Designing a nanobody against the plasmid stabilization protein ParE

The target was ParE, a bacterial plasmid stabilization protein, and the binder was a nanobody, a single antibody domain with three binding loops, CDR1 to CDR3.

Target sequence: MAGNDAPSPATFLLTRNAALDLRRIHARSRREWGDDVADRYLADLYATMADAAVNPEKGRLRQHRSTPFLMVSARQHYVIYDLVPEGIAVLTVQHQVRDIETLIAELTPAFHAEVERLKRKA

Starting nanobody: QVQLVESGGGLVQAGGTLKLSCAASGSISFNILVAWYRQAPGKQRELVASILSGGYTDYADSVKGRFTISKDNAENTLYLRMNSLKPEDTAVYYCKALQVTRYSRNEYWGQGTQVTVSS

In silico complex, binder last:
């Protein structure tokens, strides 16, 4: 039958940690630069996440103690993500001056739990 | 042809309640950032309340505890419930949506609805 479904468009999912990171980034940007700049910055972060969901291989593969994750630059931040069947799960969004490897080590148990929760919601 | 249309404004006495609605037409998604702004005569437009992706809400200090922002994704509608209204809440209220794809970044504004609070 014509119209058998093409694969669903790839999507990105936000962990609770990633959503909170974005809220904090946006709030800080509003205080420092005003709403217009903050909204454009947020838009760029989201556009990067949308692109990564479609082209996840563009991310740099990194690992901590054999736990892999992917990373792309977005403005002055890194978007840290993992693969899920629907596209990607964004684990955290961190300023590029942070020691990402140390941060990932500290948050890995929470990331595992949240990614599993997002997969089960599918 | 994408529009945001506010409604629910009007004249109300101090202490009263209003509920503003903002209906989206076309392909507007309320998933990234949606907000209510207001502008009183002679003043700059200011953020009143917002909802960010993930469900986090933020409020201007002047409205915390009195106003509640919410959205209904199925009806594609944003709301602002305003309780304990004060004369200083008098303004034109605008809704705003930020819509982002891998290809586009669009900011949509409504035309505004007048809220007038009499003493």
């Amino acid at each position: 039958m014509a119209g058998n479904d093409a694969p669903s468009p790839a999507t990105f999912l936000l962990t609770r940690n990633a959503a909170l990171d974005l809220r904090r980034i946006h709030a800080r940007s509003r205080r420092e630069w005003g709403d217009d700049v903050a909204d454009r910055y947020l838009a760029d972060l989201y556009a990067t996440m949308a692109d990564a969901a479609v082209n996840p291989e563009k991310g740099r593969l990194r690992q901590h103690r054999s736990t892999p994750f992917l990373m792309v630059s977005a403005r002055q931040h890194y978007v840290i993500y993992d693969l899920v069947p629907e596209g990607i799960a964004v684990l955290t969004v961190q300023h590029q001056v942070r020691d990402i490897e140390t941060l990932i080590a500290e948050l890995t148990p929470a990331f595992h739990a949240e990614v599993e929760r997002l997969k089960r919601k599918a | 042809q994408v529009q945001l249309v506010e409604s629910g404004g009007g004249l109300v006495q101090a202490g009263g309640t209003l509920k503003l609605s903002c209906a989206a037409s076309g392909s507007i998604s309320f998933n990234i950032l949606v907000a209510w702004y207001r502008q009183a005569p002679g003043k700059q437009r200011e953020l009143v309340a917002s909802i960010l992706s993930g469900g986090y809400t933020d409020y201007a200090d002047s409205v915390k505890g009195r106003f509640t922002i919410s959205k209904d994704n199925a009806e594609n509608t944003l709301y602002l419930r305003m309780n304990s209204l004060k004369p200083e809440d008098t303004a034109v209220y605008y809704c705003k949506a930020l819509q982002v794809t891998r290809y586009s970044r669009n900011e949509y504004w409504g035309q505004g609805t007048q809220v007038t609070v009499s003493s």

The site on ParE was almost entirely helical. It ran from a largely basic stretch (Arg16 to Arg30) into an acid-rich one (Asp35 to Asn55) that included the nonpolar Leu42, Ala43, Tyr46 and Ala47. Residues are numbered sequentially along each chain, without an antibody numbering scheme. All structures and binding effects described here were computed, and none was measured.

Round 1. Changing arginine 105 to tryptophan in CDR3 was predicted to weaken binding greatly. The arginine had rested against the target's Ala43 and formed a salt bridge with Asp44. Tryptophan kept Ala43, reached Arg40 and hydrogen-bonded to Asp44, while contacts shifted elsewhere. A neutral ring apparently could not replace the charge pair.

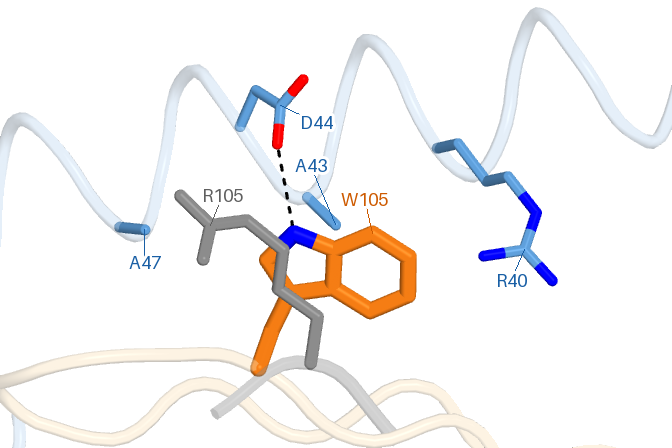
Arginine 105 to tryptophan near the target's Arg40, Ala43 and Asp44, with the old side chain gray, the new one orange and target residues blue. Dashes in these pictures mark polar contacts in a single prediction; the text counts only contacts that most of the models share.

Round 2. With arginine 105 changed to asparagine, the design ranked far worse. The short amide only grazed the target's Ala43 and Asp44. Both a large and a small neutral replacement had now fared poorly, suggesting that the positive charge mattered.

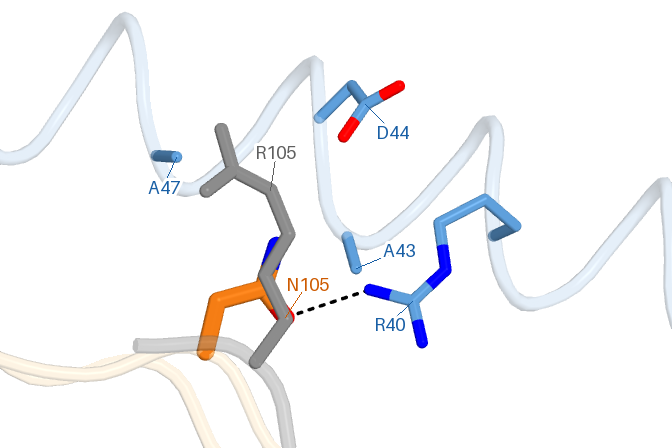
Arginine 105 to asparagine, with the target's Ala43 and Asp44.

Round 3. Valine 100 to phenylalanine, in CDR3, was computed to be highly unfavorable. Valine had nestled against the target's Ala43, Tyr46 and Ala47, whereas the variant could not be placed reliably. There was probably too little room for a ring so close to the helix.

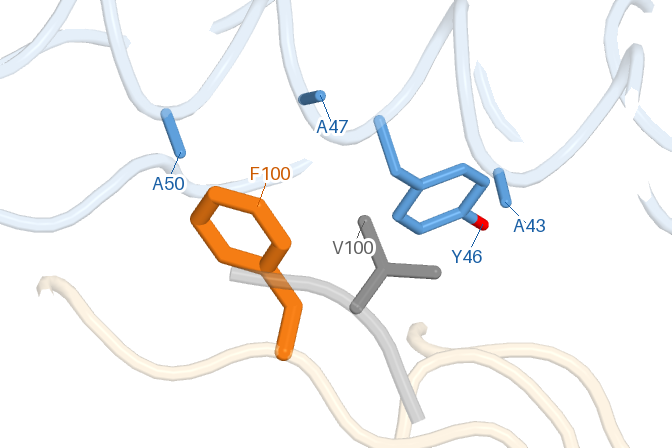
Valine 100 to phenylalanine, with the target's Ala43, Tyr46 and Ala47.

Round 4. Isoleucine 32 to valine, in CDR1, was predicted to stabilize the complex and gave the new best design so far. Isoleucine had touched the target's Tyr46, and valine touched Leu42 as well. Being one carbon smaller, it may have settled more easily into this nonpolar patch.

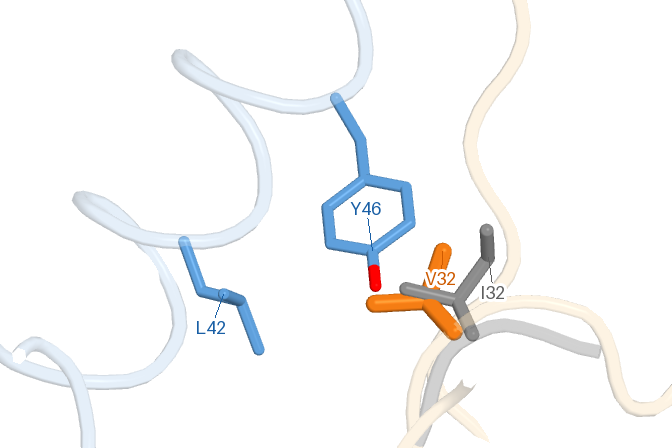
Isoleucine 32 to valine, with the target's Leu42 and Tyr46.

Round 5. Asparagine 31 to tyrosine, lysine 96 to arginine, leucine 98 to tyrosine and valine 100 to aspartate together ranked far worse. No dependable binding arrangement emerged. In CDR3, Lys96 had paired with the target's Asp39, with Leu98 lying against Asp39 and Ala43. A charge in Val100's nonpolar niche was a plausible cause, though it was not tested alone.

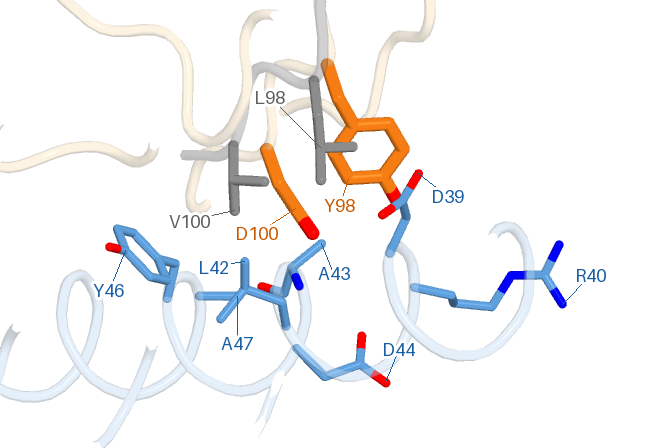
Valine 100 to aspartate and leucine 98 to tyrosine, with the target's Asp39, Ala43, Tyr46 and Ala47.

Round 6. For glutamate 107 to lysine, in CDR3, the predicted effect was positive, and the change was kept alongside Val32. Glutamate had sat near the target's Asp36 and Asp39, which shared its negative charge. Lysine formed salt bridges with both, presumably turning repulsion into attraction.

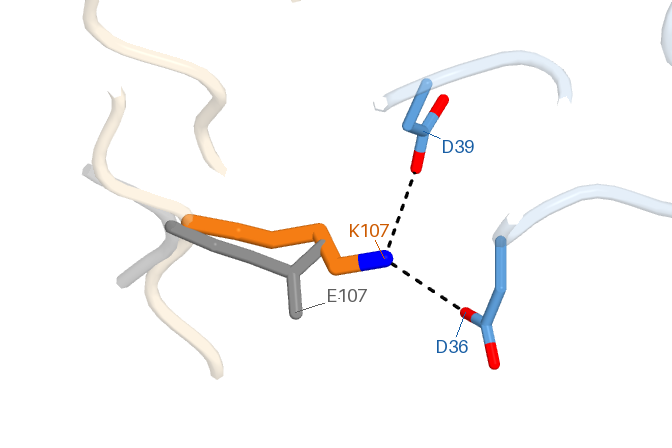
Glutamate 107 to lysine, with the target's Asp36 and Asp39.

Round 7. Leucine 33 to glutamine, leucine 52 to alanine, aspartate 58 to leucine and leucine 98 to alanine were jointly predicted to destabilize the complex severely. The leucines had covered parts of the target including Leu22, His26 and Leu42, and the binder's Asp58 had paired with the target's Arg23. The variant's placement was uncertain, perhaps because so much support went at once.

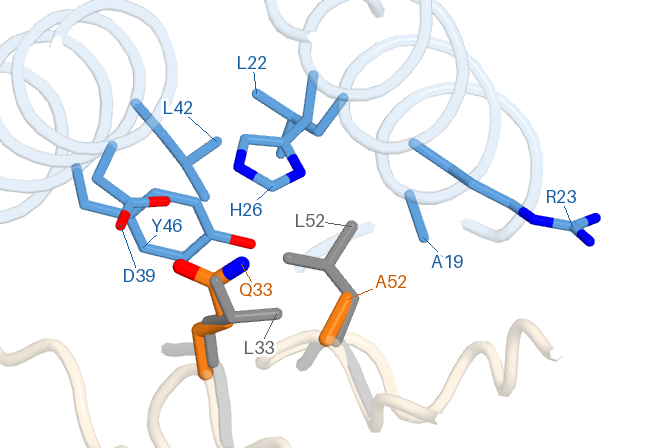
Leucine 33 to glutamine and leucine 52 to alanine, laid onto the earlier design's pose near the target's Leu22, Arg23 and His26.

Round 8. The predicted effect of valine 32 to aspartate was strongly negative. Aspartate still met the target's Tyr46 but lost Leu42. Partly burying a carboxylate costs it favorable contact with water, which may explain why both valine and isoleucine did better here.

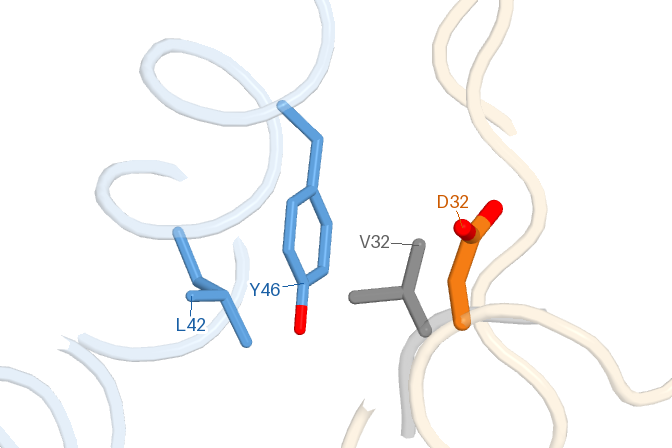
Valine 32 to aspartate, with the target's Leu42 and Tyr46.

Round 9. A variant combining asparagine 31 to aspartate, valine 32 to aspartate, serine 53 to glycine and lysine 107 to phenylalanine ranked far worse. Phenylalanine lay against the target's Asp39 and Arg40, giving up lysine's salt bridges, while the glycine backbone hydrogen-bonded to the target's Tyr46. Since aspartate at binder position 32 was costly by itself, the other changes could not be judged.

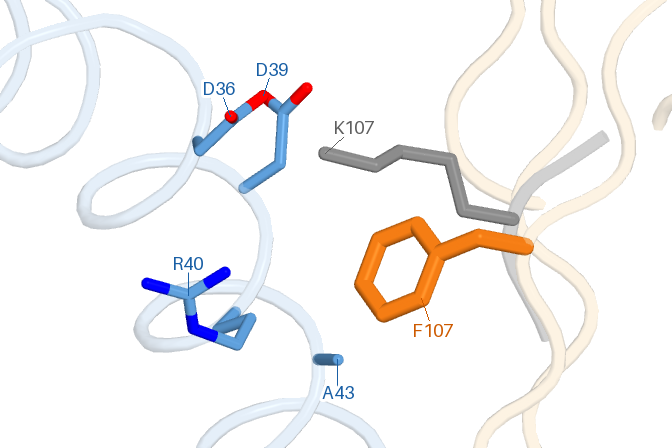
Lysine 107 to phenylalanine, with the target's Asp36, Asp39 and Arg40.

Round 10. Threonine 57 to glutamate, in CDR2, left predicted binding about the same and was not kept. Threonine's backbone had hydrogen-bonded to the target's Arg23, which glutamate only brushed. The added charge found no salt bridge, and the lost bond had no evident cost.

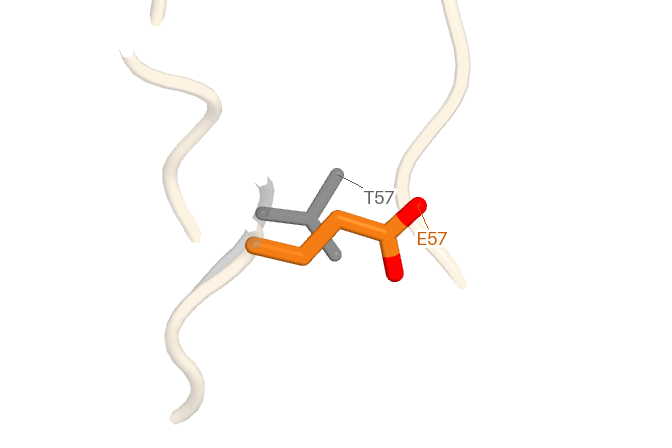
Threonine 57 to glutamate, with no target residue close enough to be drawn.

Round 11. Asparagine 31 to isoleucine, leucine 52 to phenylalanine, glycine 54 to serine and tyrosine 56 to aspartate were together predicted to strengthen binding, and all entered the best design so far. In CDR2, Leu52 had touched the target's Leu22 and Arg23, whereas phenylalanine spanned Arg23, His26 and Leu42. Position 56 traded contact with the target's Ala19, Leu20 and Arg23 for a salt bridge to Arg16. The binder's Ile31 and Ser54 made little or no contact, and its Val32 lost touch with Leu42. The ring and the charge pair were plausible contributors, but neither was introduced alone.

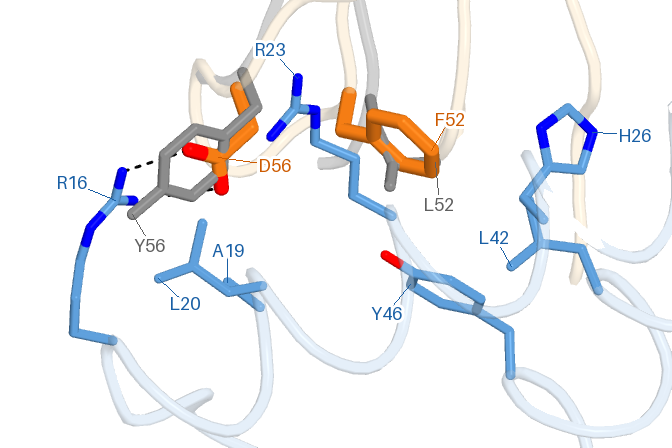
Leucine 52 to phenylalanine and tyrosine 56 to aspartate, with the target's Arg16, Arg23, His26 and Leu42.

Round 12. Aspartate 58 to tyrosine, leucine 98 to phenylalanine, threonine 101 to leucine and arginine 102 to tyrosine were computed to be very unfavorable as a set. The model could not position this variant with confidence. In CDR3, Arg102 had stretched along the target's Ala50 and Val54 and paired with Asp51. Removing its charge and that of the binder's Asp58 may have loosened both ends of the interface.

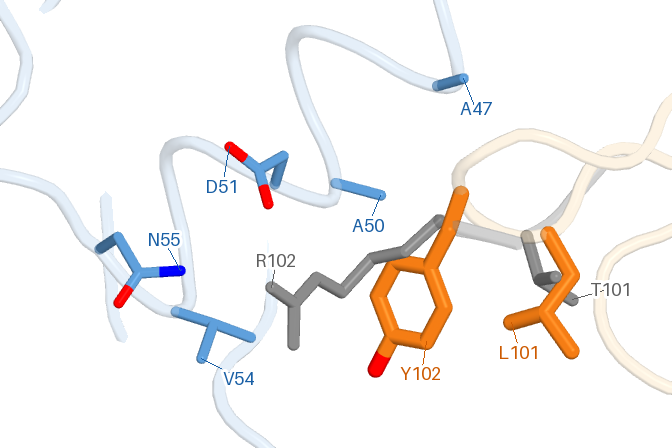
Arginine 102 to tyrosine and threonine 101 to leucine, laid onto the earlier design's pose near the target's Ala50, Asp51 and Val54.

Round 13. Changing isoleucine 31 to aspartate, valine 32 to aspartate, serine 53 to glycine and aspartate 56 to tyrosine was predicted to weaken binding sharply. No trustworthy arrangement was found. Tyrosine could not sustain the salt bridge to the target's Arg16, but the costly aspartate at binder position 32 again obscured the other effects.

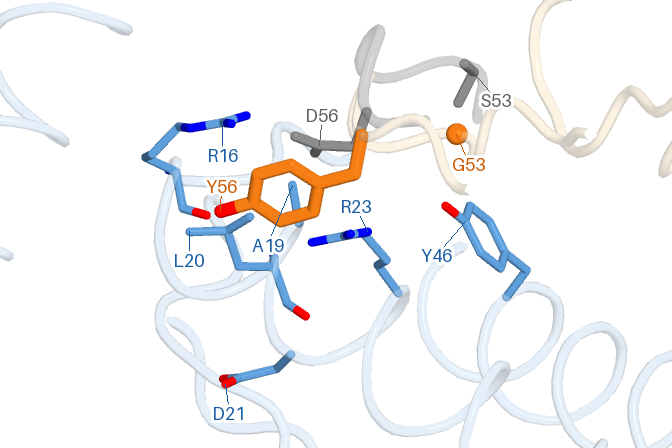
Aspartate 56 to tyrosine and serine 53 to glycine, laid onto the earlier design's pose near the target's Arg16, Arg23 and Tyr46.

Round 14. With serine 54 to asparagine, threonine 57 to glutamate, lysine 96 to arginine and valine 100 to tyrosine, the design ranked far worse. Its position on ParE was unresolved. Crowding against the target's Ala43, Tyr46 and Ala47 was a likely cause, given the result for phenylalanine at binder position 100.

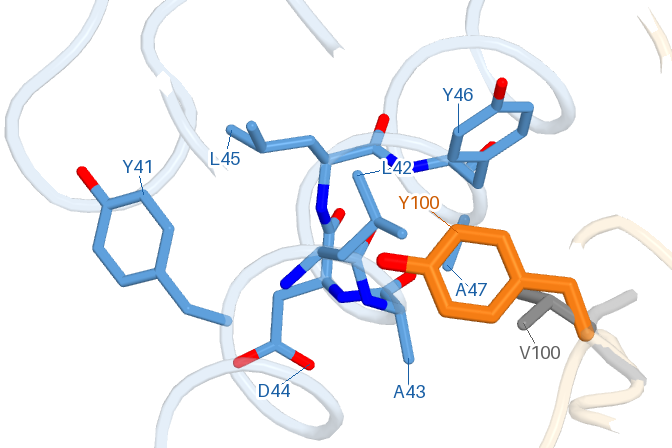
Valine 100 to tyrosine, laid onto the earlier design's pose near the target's Ala43, Tyr46 and Ala47.

Round 15. Serine 54 to threonine was computed to be neutral and was not adopted. Serine had skimmed the target's Ala19, and threonine met it more fully. The extra methyl group evidently added too little to matter.

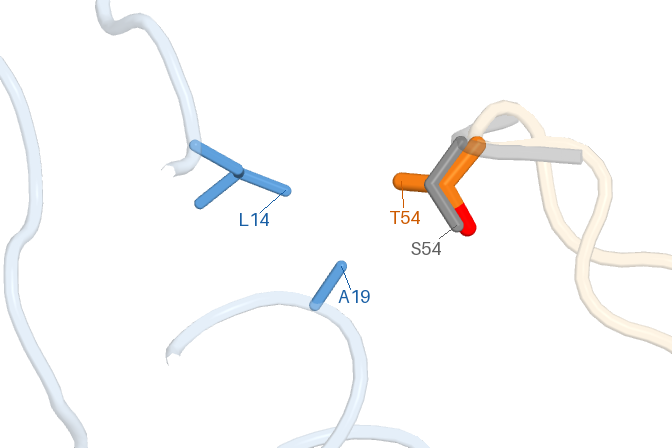
Serine 54 to threonine, with the target's Leu14 and Ala19.

Round 16. Serine 53 to asparagine, in CDR2, ranked about level with the best design so far, which stood. Serine's glancing contact with the target's Tyr46 disappeared, suggesting that it had contributed little by this stage.

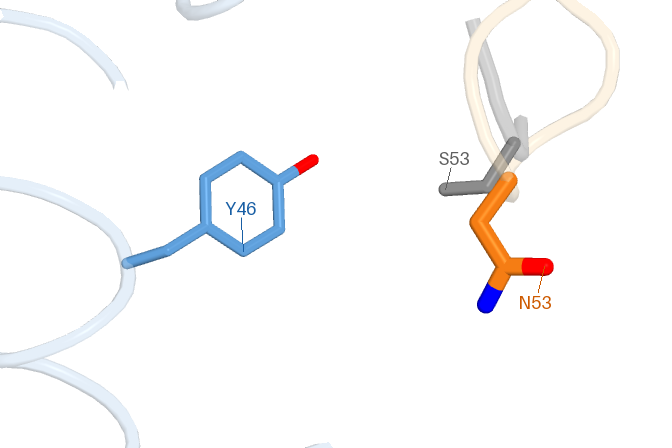
Serine 53 to asparagine, with the target's Tyr46.

Round 17. Phenylalanine 52 to threonine was predicted to destabilize the complex greatly. Without the ring across the target's Arg23, His26 and Leu42, no reliable placement remained. This position probably needed nonpolar bulk, which leucine had also supplied.

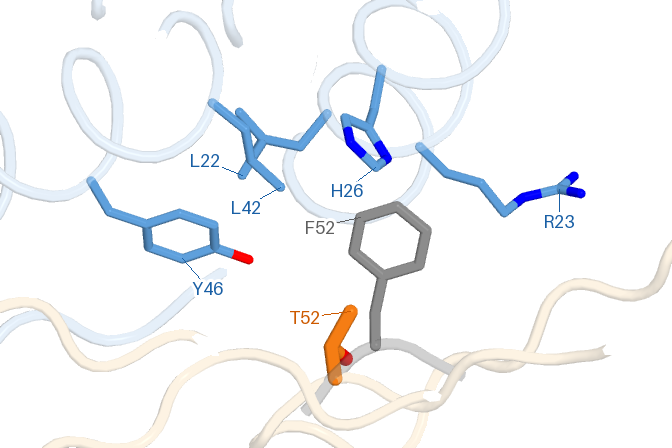
Phenylalanine 52 to threonine, with the target's Arg23, His26 and Leu42.

The best design overall came from round 11 and carried the new residues Ile31, Val32, Phe52, Ser54, Asp56 and Lys107. It ranked far better than the start, and its interface was predicted with confidence.

Final nanobody: QVQLVESGGGLVQAGGTLKLSCAASGSISFIVLVAWYRQAPGKQRELVASIFSSGDTDYADSVKGRFTISKDNAENTLYLRMNSLKPEDTAVYYCKALQVTRYSRNKYWGQGTQVTVSS

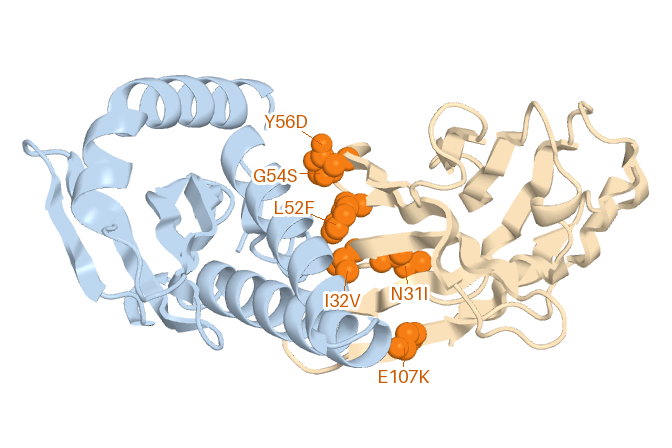
The whole final complex, with the target pale blue, the binder pale orange and side chains that differ from the start as orange spheres.

The predictions favored a binder with a nonpolar center flanked by complementary charges. At the center, they favored compact valines at 32 and 100 against the target's Tyr46 and its neighbors, and a large hydrophobic residue at 52 across the target's Arg23, His26 and Leu42. Facing the acidic stretch, they favored Arg105 for the target's Asp44 and Lys107 for its Asp36 and Asp39.

Other contacts in the best design were not tested singly. The binder's Lys96 and Arg102 paired with the target's Asp39 and Asp51, and its Asp56 and Asp58 with the target's Arg16 and Arg23. The binder's Leu98 also met Asp39, while its framework Tyr37 and Leu47 met the target's Asp35 and Arg30.

Binder positions 53, 54 and 57 tolerated the single changes tried, without gain. The predictions argued against aspartate at 32, an aromatic ring at 100, a small polar residue at 52, a neutral residue at 105 and a negative charge at 107.